Engineer: The target is pyrimidine/purine nucleoside phosphorylase from Aliivibrio salmonicida.

Target sequence: MLTVNSYFDESVKSIGFEQNKNAISVGVMLPGSYTFGTNAAEKMTVVTGSLTIKRSSDADWVTFSSGEFFSVEGSSSFDVNVEIETAYLCEYL

Starting nanobody, numbered sequentially: QLQLVESGGGLVQAGGSMRLSCAASRNILFYEMGWHRQAPGKQRELVAKIVLRNPDYADSVKGRFTISRDNTKNTVYLQMNSLKVEDTAVYYCAAKLFHSPKVYWGQGTQVTVSS

Modelled complex:
């Protein structure tokens, strides 16, 4: 079963699924600035491109490139700056 | 776009049990699901919510109510045990897509607990 979701006026789109009872989504962000709220904790992996993010606990913006990952706490939020089209993997914990 | 339909409400004696169901029109895997209630003259309050497999409860219902979900049936449940007269309210199902601020609401189902 696949779930298609769209955010920020079609600028971010994802396909969600369950794998071995784990909730997972894969998506693409177009260039822009976004604020994402979280419900579950998340592990975000950059597949291609880069994400420059700032979580509430971060002192400064941090950039993650292809193959790198970061975590975000549940019931929180993070800001994202995207300079080029970026694909990502999101694992919900 | 998400529609929620509650069922299972009705009249029950204090000390009794009742199970509410909420059928969703779409898959709910990536939704925070919850139950809220509103007694006459009071504000709507959170009763229970569930994110993935992690439930959270209002203090007034802990130990008496259990929220659960069946993603294969797109359904969330509220099992209510040891019911009290103060549990009398309209119960609403709520759904919030991960990362989104929008909350979807059902039409509500009446629960009346008589002494």
């Amino acid at each position: 079963m696949l779930t298609v979701n769209s955010y920020f006026d079609e600028s971010v789109k994802s396909i969600g699924f369950e794998q071995n009872k784990n909730a997972i989504s894969v998506g693409v962000m177009l260039p822009g600035s976004y604020t994402f709220g979280t419900n579950a904790a998340e592990k975000m992996t950059v597949v291609t491109g880069s994400l420059t993010i700032k979580r509430s606990s971060d002192a400064d913006w941090v950039t993650f490139s292809s193959g790198e990952f970061f975590s975000v706490e549940g019931s929180s939020s993070f800001d994202v700056n995207v300079e080029i089209e970026t694909a990502y993997l999101c694992e919900y914990l | 776009q998400l529609q929620l339909v509650e069922s299972g409400g009705g009249l029950v004696q204090a000390g009794g049990s009742m199970r509410l169901s909420c059928a969703a029109s779409r898959n709910i895997l990536f939704y925070e699901m919850g139950w809220h209630r509103q007694a006459p003259g009071k504000q709507r309050e959170l009763v229970a919510k569930i994110v993935l497999r992690n439930p959270d409860y209002a203090d007034s219902v802990k130990g008496r109510f259990t929220i659960s979900r069946d993603n294969t049936k797109n359904t969330v449940y509220l099992q209510m045990n040891s019911l009290k007269v103060e549990d009398t309210a309209v119960y609403y199902c709520a759904a919030k897509l991960f990362h989104s601020p929008k909350v979807y609401w059902g039409q509500g189902t009446q629960v009346t607990v008589s002494s």

Analyst: All the structures and binding effects here come from computational prediction, with none measured in a laboratory.

Engineer: What happens to binding when the nanobody carries L29R, E32Q and H99Y?

Analyst: It likely drops sharply. In the parent, binder Leu29 rests on target Glu18 and Ala23, and binder Glu32 hydrogen-bonds to target Asn39. Binder His99 nestles among the target's Tyr7, Phe36 and Tyr92 and hydrogen-bonds to its Glu42. The variant has no reliable placement, so I can't single out a mutation.

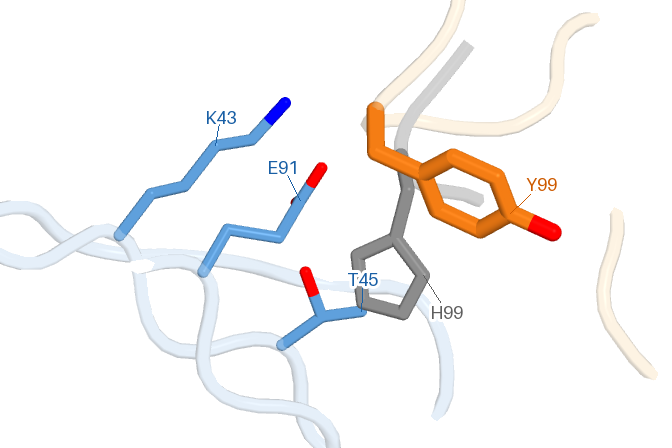
H99Y near target Lys43, Thr45 and Glu91, with the parent overlaid on the new pose, the old side chain gray, the new one orange and target residues blue. Dashes in these pictures mark polar contacts in a single prediction; only those that persist from model to model count as bonds in the text.

Engineer: Tighter or looser after E32N, L97K and H99T?

Analyst: Much looser, by prediction, with no dependable pose. Binder Leu97 originally lies against target Asn5, and lysine adds a charge there. The shorter Asn32 and Thr99 may also fall short of their partners, target Asn39 and Glu42.

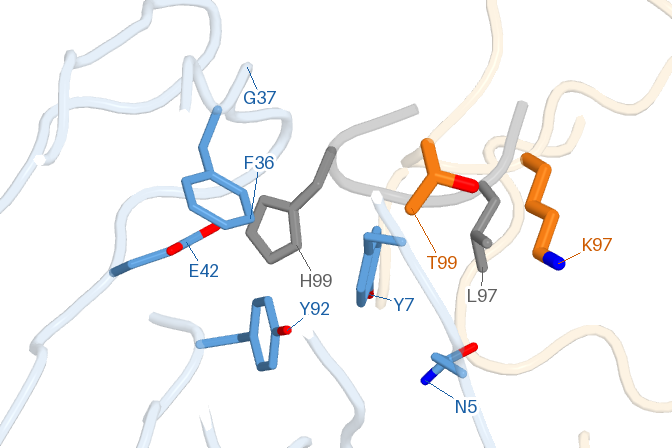
H99T and L97K near target Asn5, Tyr7, Phe36 and Glu42.

Engineer: Can I order F30T, R53V and H99N without worrying about losing binding?

Analyst: No, binding likely falls steeply. Binder Arg53 only grazes target Lys21, but binder Phe30 covers a broad patch including target Thr3, Gly16 and Tyr92. Replacing both that ring and His99 with small polar groups plausibly sacrifices too much packing, though the new contacts are uncertain.

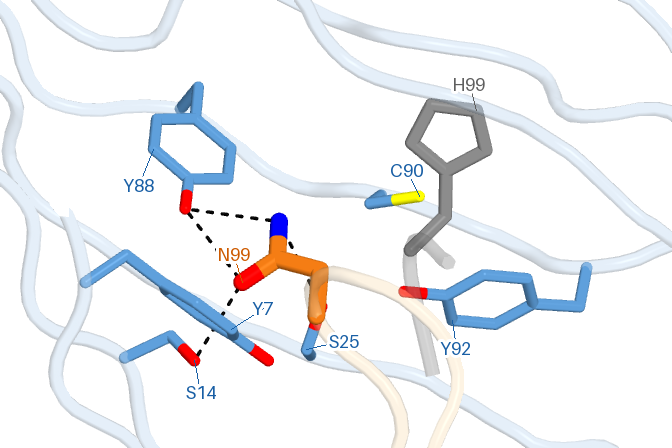
H99N near target Tyr7, Ser25 and Tyr92, with the parent overlaid on the new pose.

Engineer: Would R26Y with L52W bind any differently from the parent?

Analyst: Yes, far more weakly in the prediction. Binder Arg26 has no lasting contact, while binder Leu52 fits against target Ala40 and Tyr92. Tryptophan may be too bulky there, but without a trustworthy pose that remains a guess.

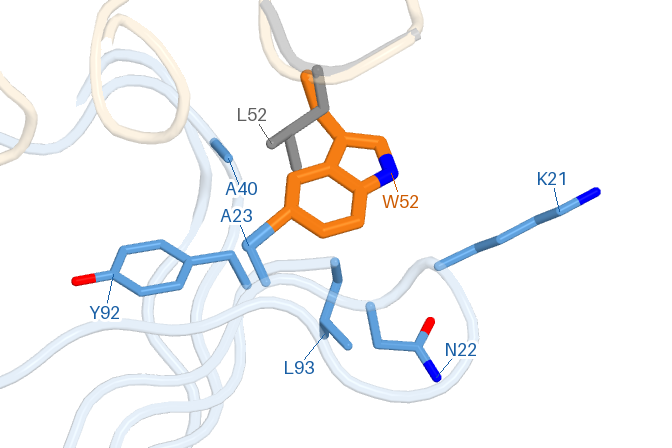
L52W near target Ala23, Ala40 and Tyr92.

Engineer: Would swapping the parent for the L29N, L52I and H99L variant improve our hit?

Analyst: No, expect a large setback. Binder position 29 loses hydrophobic surface, position 52 branches differently, and Leu99's side chain cannot hydrogen-bond to target Glu42. Any of these could matter, and no convincing arrangement emerges.

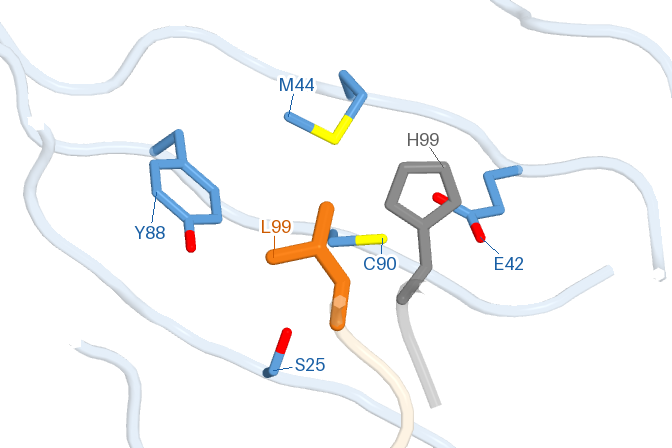
H99L near target Ser25, Glu42 and Met44, with the parent overlaid on the new pose.

Engineer: What happens to binding with N27I, V51Y and R53Y?

Analyst: It likely goes far down, so the starting design remains the parent. Binder Asn27 touches target Met1, and binder Val51 sits against target Asn39 and Ala40. Tyrosine might crowd valine's spot, although the variant's position is too uncertain to tell.

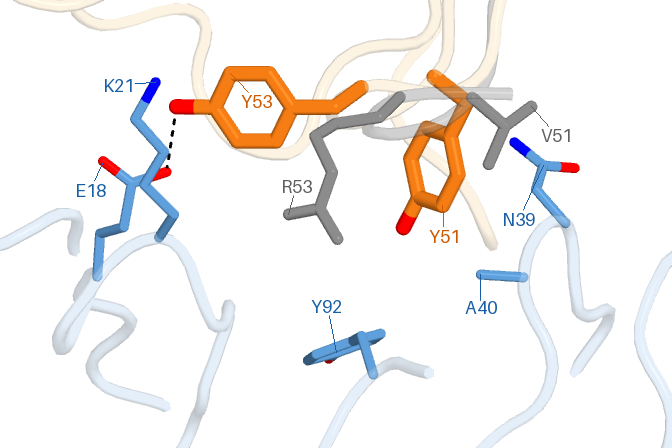
V51Y and R53Y near target Glu18, Lys21, Asn39 and Ala40.

Engineer: Tighter or looser after V51L and K96E?

Analyst: Neither, really, as modelled. Binder Leu51 keeps valine's contacts with target Asn39 and Ala40. Binder Glu96 hydrogen-bonds to that asparagine, which lysine only brushes, but binder Glu32 loses its own bond to it. The gain and loss may cancel, and the parent stays.

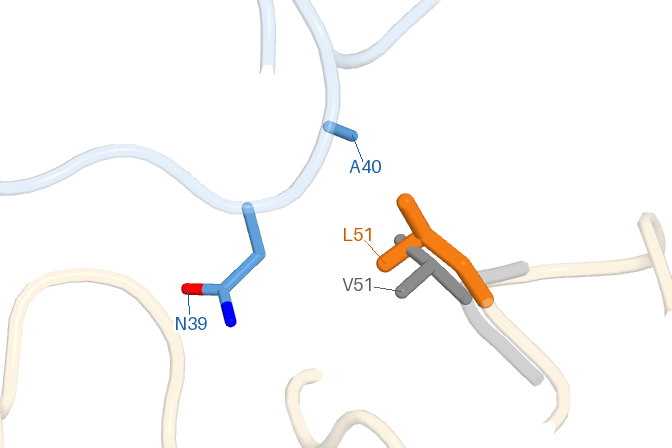
V51L beside target Asn39 and Ala40.

Engineer: Can I order S100T with P101F without risking binding?

Analyst: Yes, predicted binding improves, and this becomes the parent. Neither original residue holds a steady contact. Now binder Thr100 leans on target Tyr7, and binder His99 gains a backbone-to-backbone hydrogen bond with target Gly37. Phe101 makes no lasting contact here, but removing proline may let the binder's CDR3 loop settle better. Either mutation could be responsible.

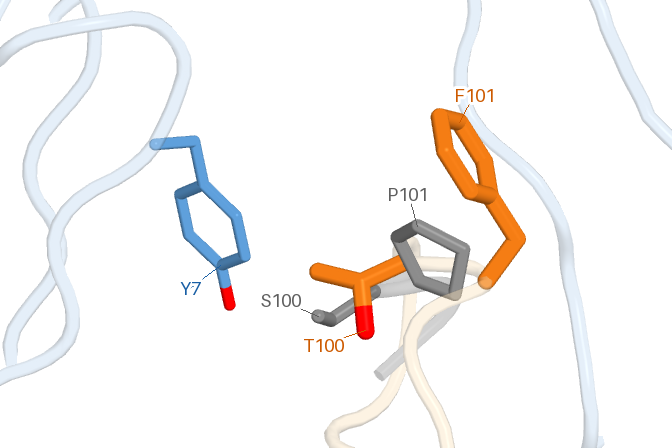
S100T and P101F with target Tyr7.

Engineer: Would L29Y, K96Y and L97H change binding relative to this parent?

Analyst: Yes, it's expected to be much weaker. Binder Tyr29 adds a hydrogen bond to target Glu18, binder Tyr96 still only skims target Asn39, and binder His97 meets target Tyr7, as leucine does in this parent. Binder Phe30 loses target Ile24, and binder Arg53 loses a bond to target Lys21's backbone, but other contacts appear. This doesn't explain so large a drop.

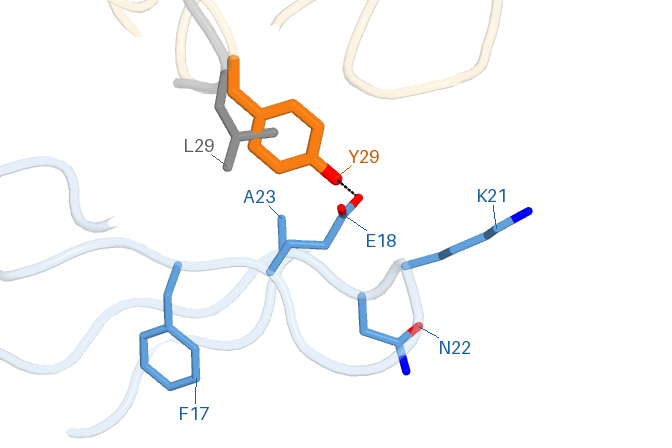
L29Y near target Phe17, Glu18 and Ala23.

Engineer: Would switching to N54S, D56E and L97E improve our hit?

Analyst: Yes, it's a predicted improvement, and all three carry forward. Binder position 54 gives up a faint touch on target Leu93, and position 56 stays out of contact. Binder Glu97 retains the packing against target Tyr7, so leucine seems dispensable. Among other shifts, binder Thr100 reaches target Phe8, and binder Asn27 settles against target Thr3. The benefit may be indirect, and this round doesn't isolate its source.

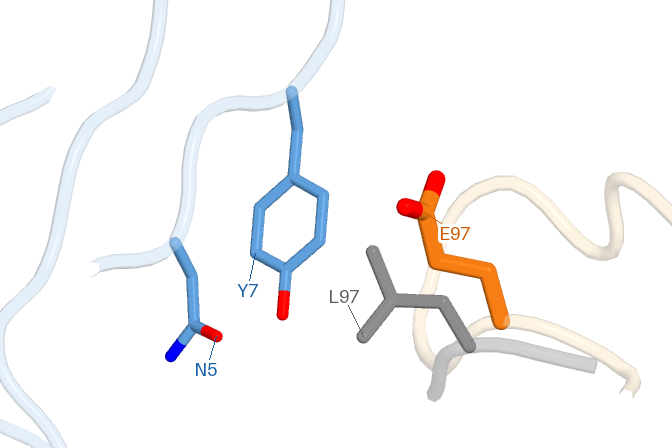
L97E beside target Asn5 and Tyr7.

Engineer: What happens to binding with F30V, F98W and H99I?

Analyst: It likely plunges, and no credible pose remains. The parent's Phe30, Phe98 and His99 all press against target Tyr92. Shrinking one ring's replacement to valine, enlarging another ring and removing the side-chain bond to target Glu42 probably dismantles that cluster.

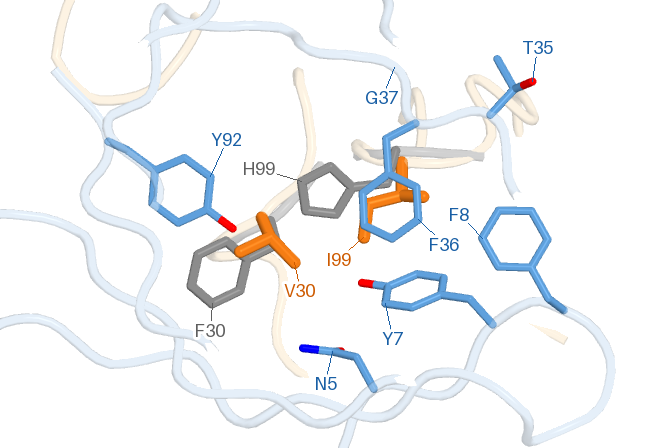
H99I and F30V near target Asn5, Tyr7, Phe36 and Tyr92.

Engineer: Tighter or looser after F30Y and H99Y?

Analyst: Looser, according to the prediction. Binder Tyr30 adds hydrogen bonds to the backbone of target Phe17 and Ile24. Binder Tyr99 keeps histidine's contacts, touches target Phe8 and bonds to target Tyr92. However, binder Leu29 comes away from target Phe17 and Glu18. Accommodating larger side chains and stripping water from their hydroxyls may cost more than the new bonds repay.

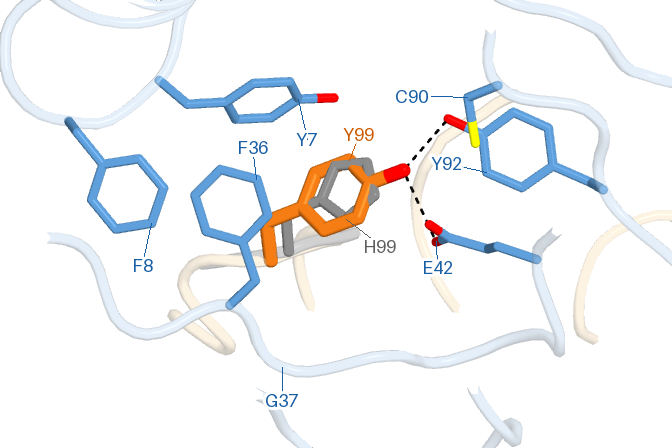
H99Y among target Tyr7, Phe8, Phe36, Glu42 and Tyr92.

Engineer: Can I order R53S, K96E and F101L without losing binding?

Analyst: Yes, binding is expected to improve, making this the parent. Binder Glu96 again turns a glancing contact with target Asn39 into a hydrogen bond, and this time binder Glu32 keeps its own. That may explain the contrast with the V51L and K96E round, though the accompanying mutations could contribute.

There are losses too. In the outgoing parent, binder Arg53 forms a salt bridge with target Glu18 and lies against target Lys21, and serine does neither. Binder Phe101 by now touches target Gly37 and Thr38, of which leucine keeps only Gly37.

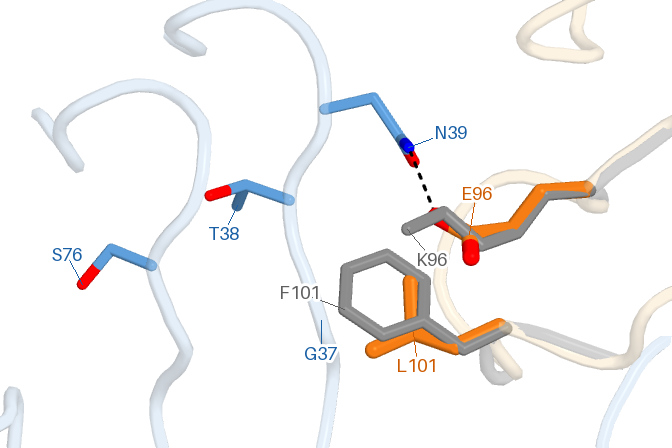
F101L and K96E near target Gly37, Thr38 and Asn39.

Engineer: Would E56Y, T100G and V103E bind any differently from that parent?

Analyst: Yes, far more weakly, as computed. Binder positions 56 and 103 have no stable contact before or after. Binder Thr100 rests on target Tyr7 and Phe8, whereas glycine hardly reaches Tyr7. Binder Glu97 also leaves that tyrosine, and binder His99 loses its backbone bond to target Gly37. Glycine may loosen the loop, although the other mutations can't be excluded.

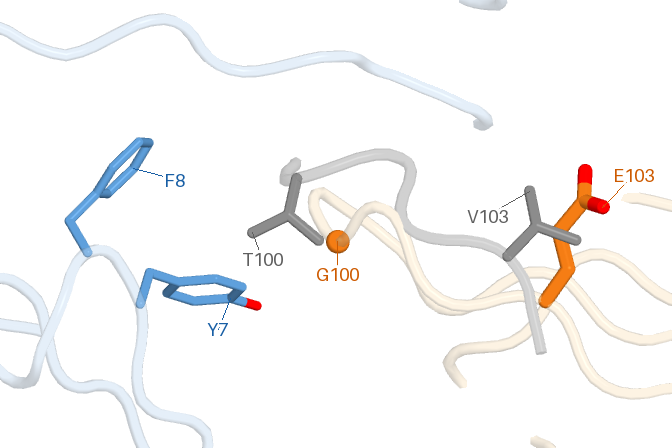
T100G and V103E with target Tyr7 and Phe8.

Engineer: Which design comes out best overall?

Analyst: The one carrying R53S, N54S, D56E, K96E, L97E, S100T and P101L. It is predicted to bind far better than the start, with a confidently modelled interface.

Final sequence: QLQLVESGGGLVQAGGSMRLSCAASRNILFYEMGWHRQAPGKQRELVAKIVLSSPEYADSVKGRFTISRDNTKNTVYLQMNSLKVEDTAVYYCAAEEFHTLKVYWGQGTQVTVSS

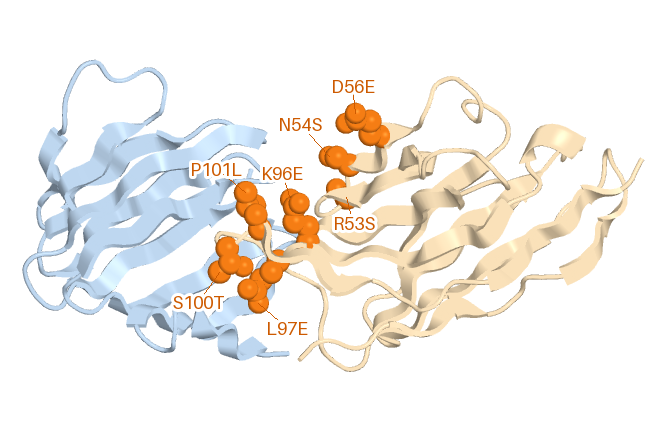
The final complex, with the target pale blue, the binder pale orange and side chains that differ from the start as orange spheres.

Engineer: What does this target want from a binder?

Analyst: The predictions favor binder Phe30, Leu52, Phe98 and His99 gathered around target Tyr92, with the histidine hydrogen-bonding to target Glu42 and, backbone to backbone, to target Gly37. They favor glutamates at binder 32 and 96 bonding to target Asn39, with a modest aliphatic residue alongside at binder 51. Binder Glu97 and Thr100 cover target Tyr7, the threonine also reaching target Phe8, while binder Leu101 lies on target Gly37.

They argue against replacing binder His99 or Phe30, putting large aromatics at binder 29, 51 or 52, or placing glycine at 100. Each warning rests on combined mutations, so individual blame is tentative. Extra hydrogen bonds alone don't ensure better predicted binding, and seem most useful when the central packing is preserved.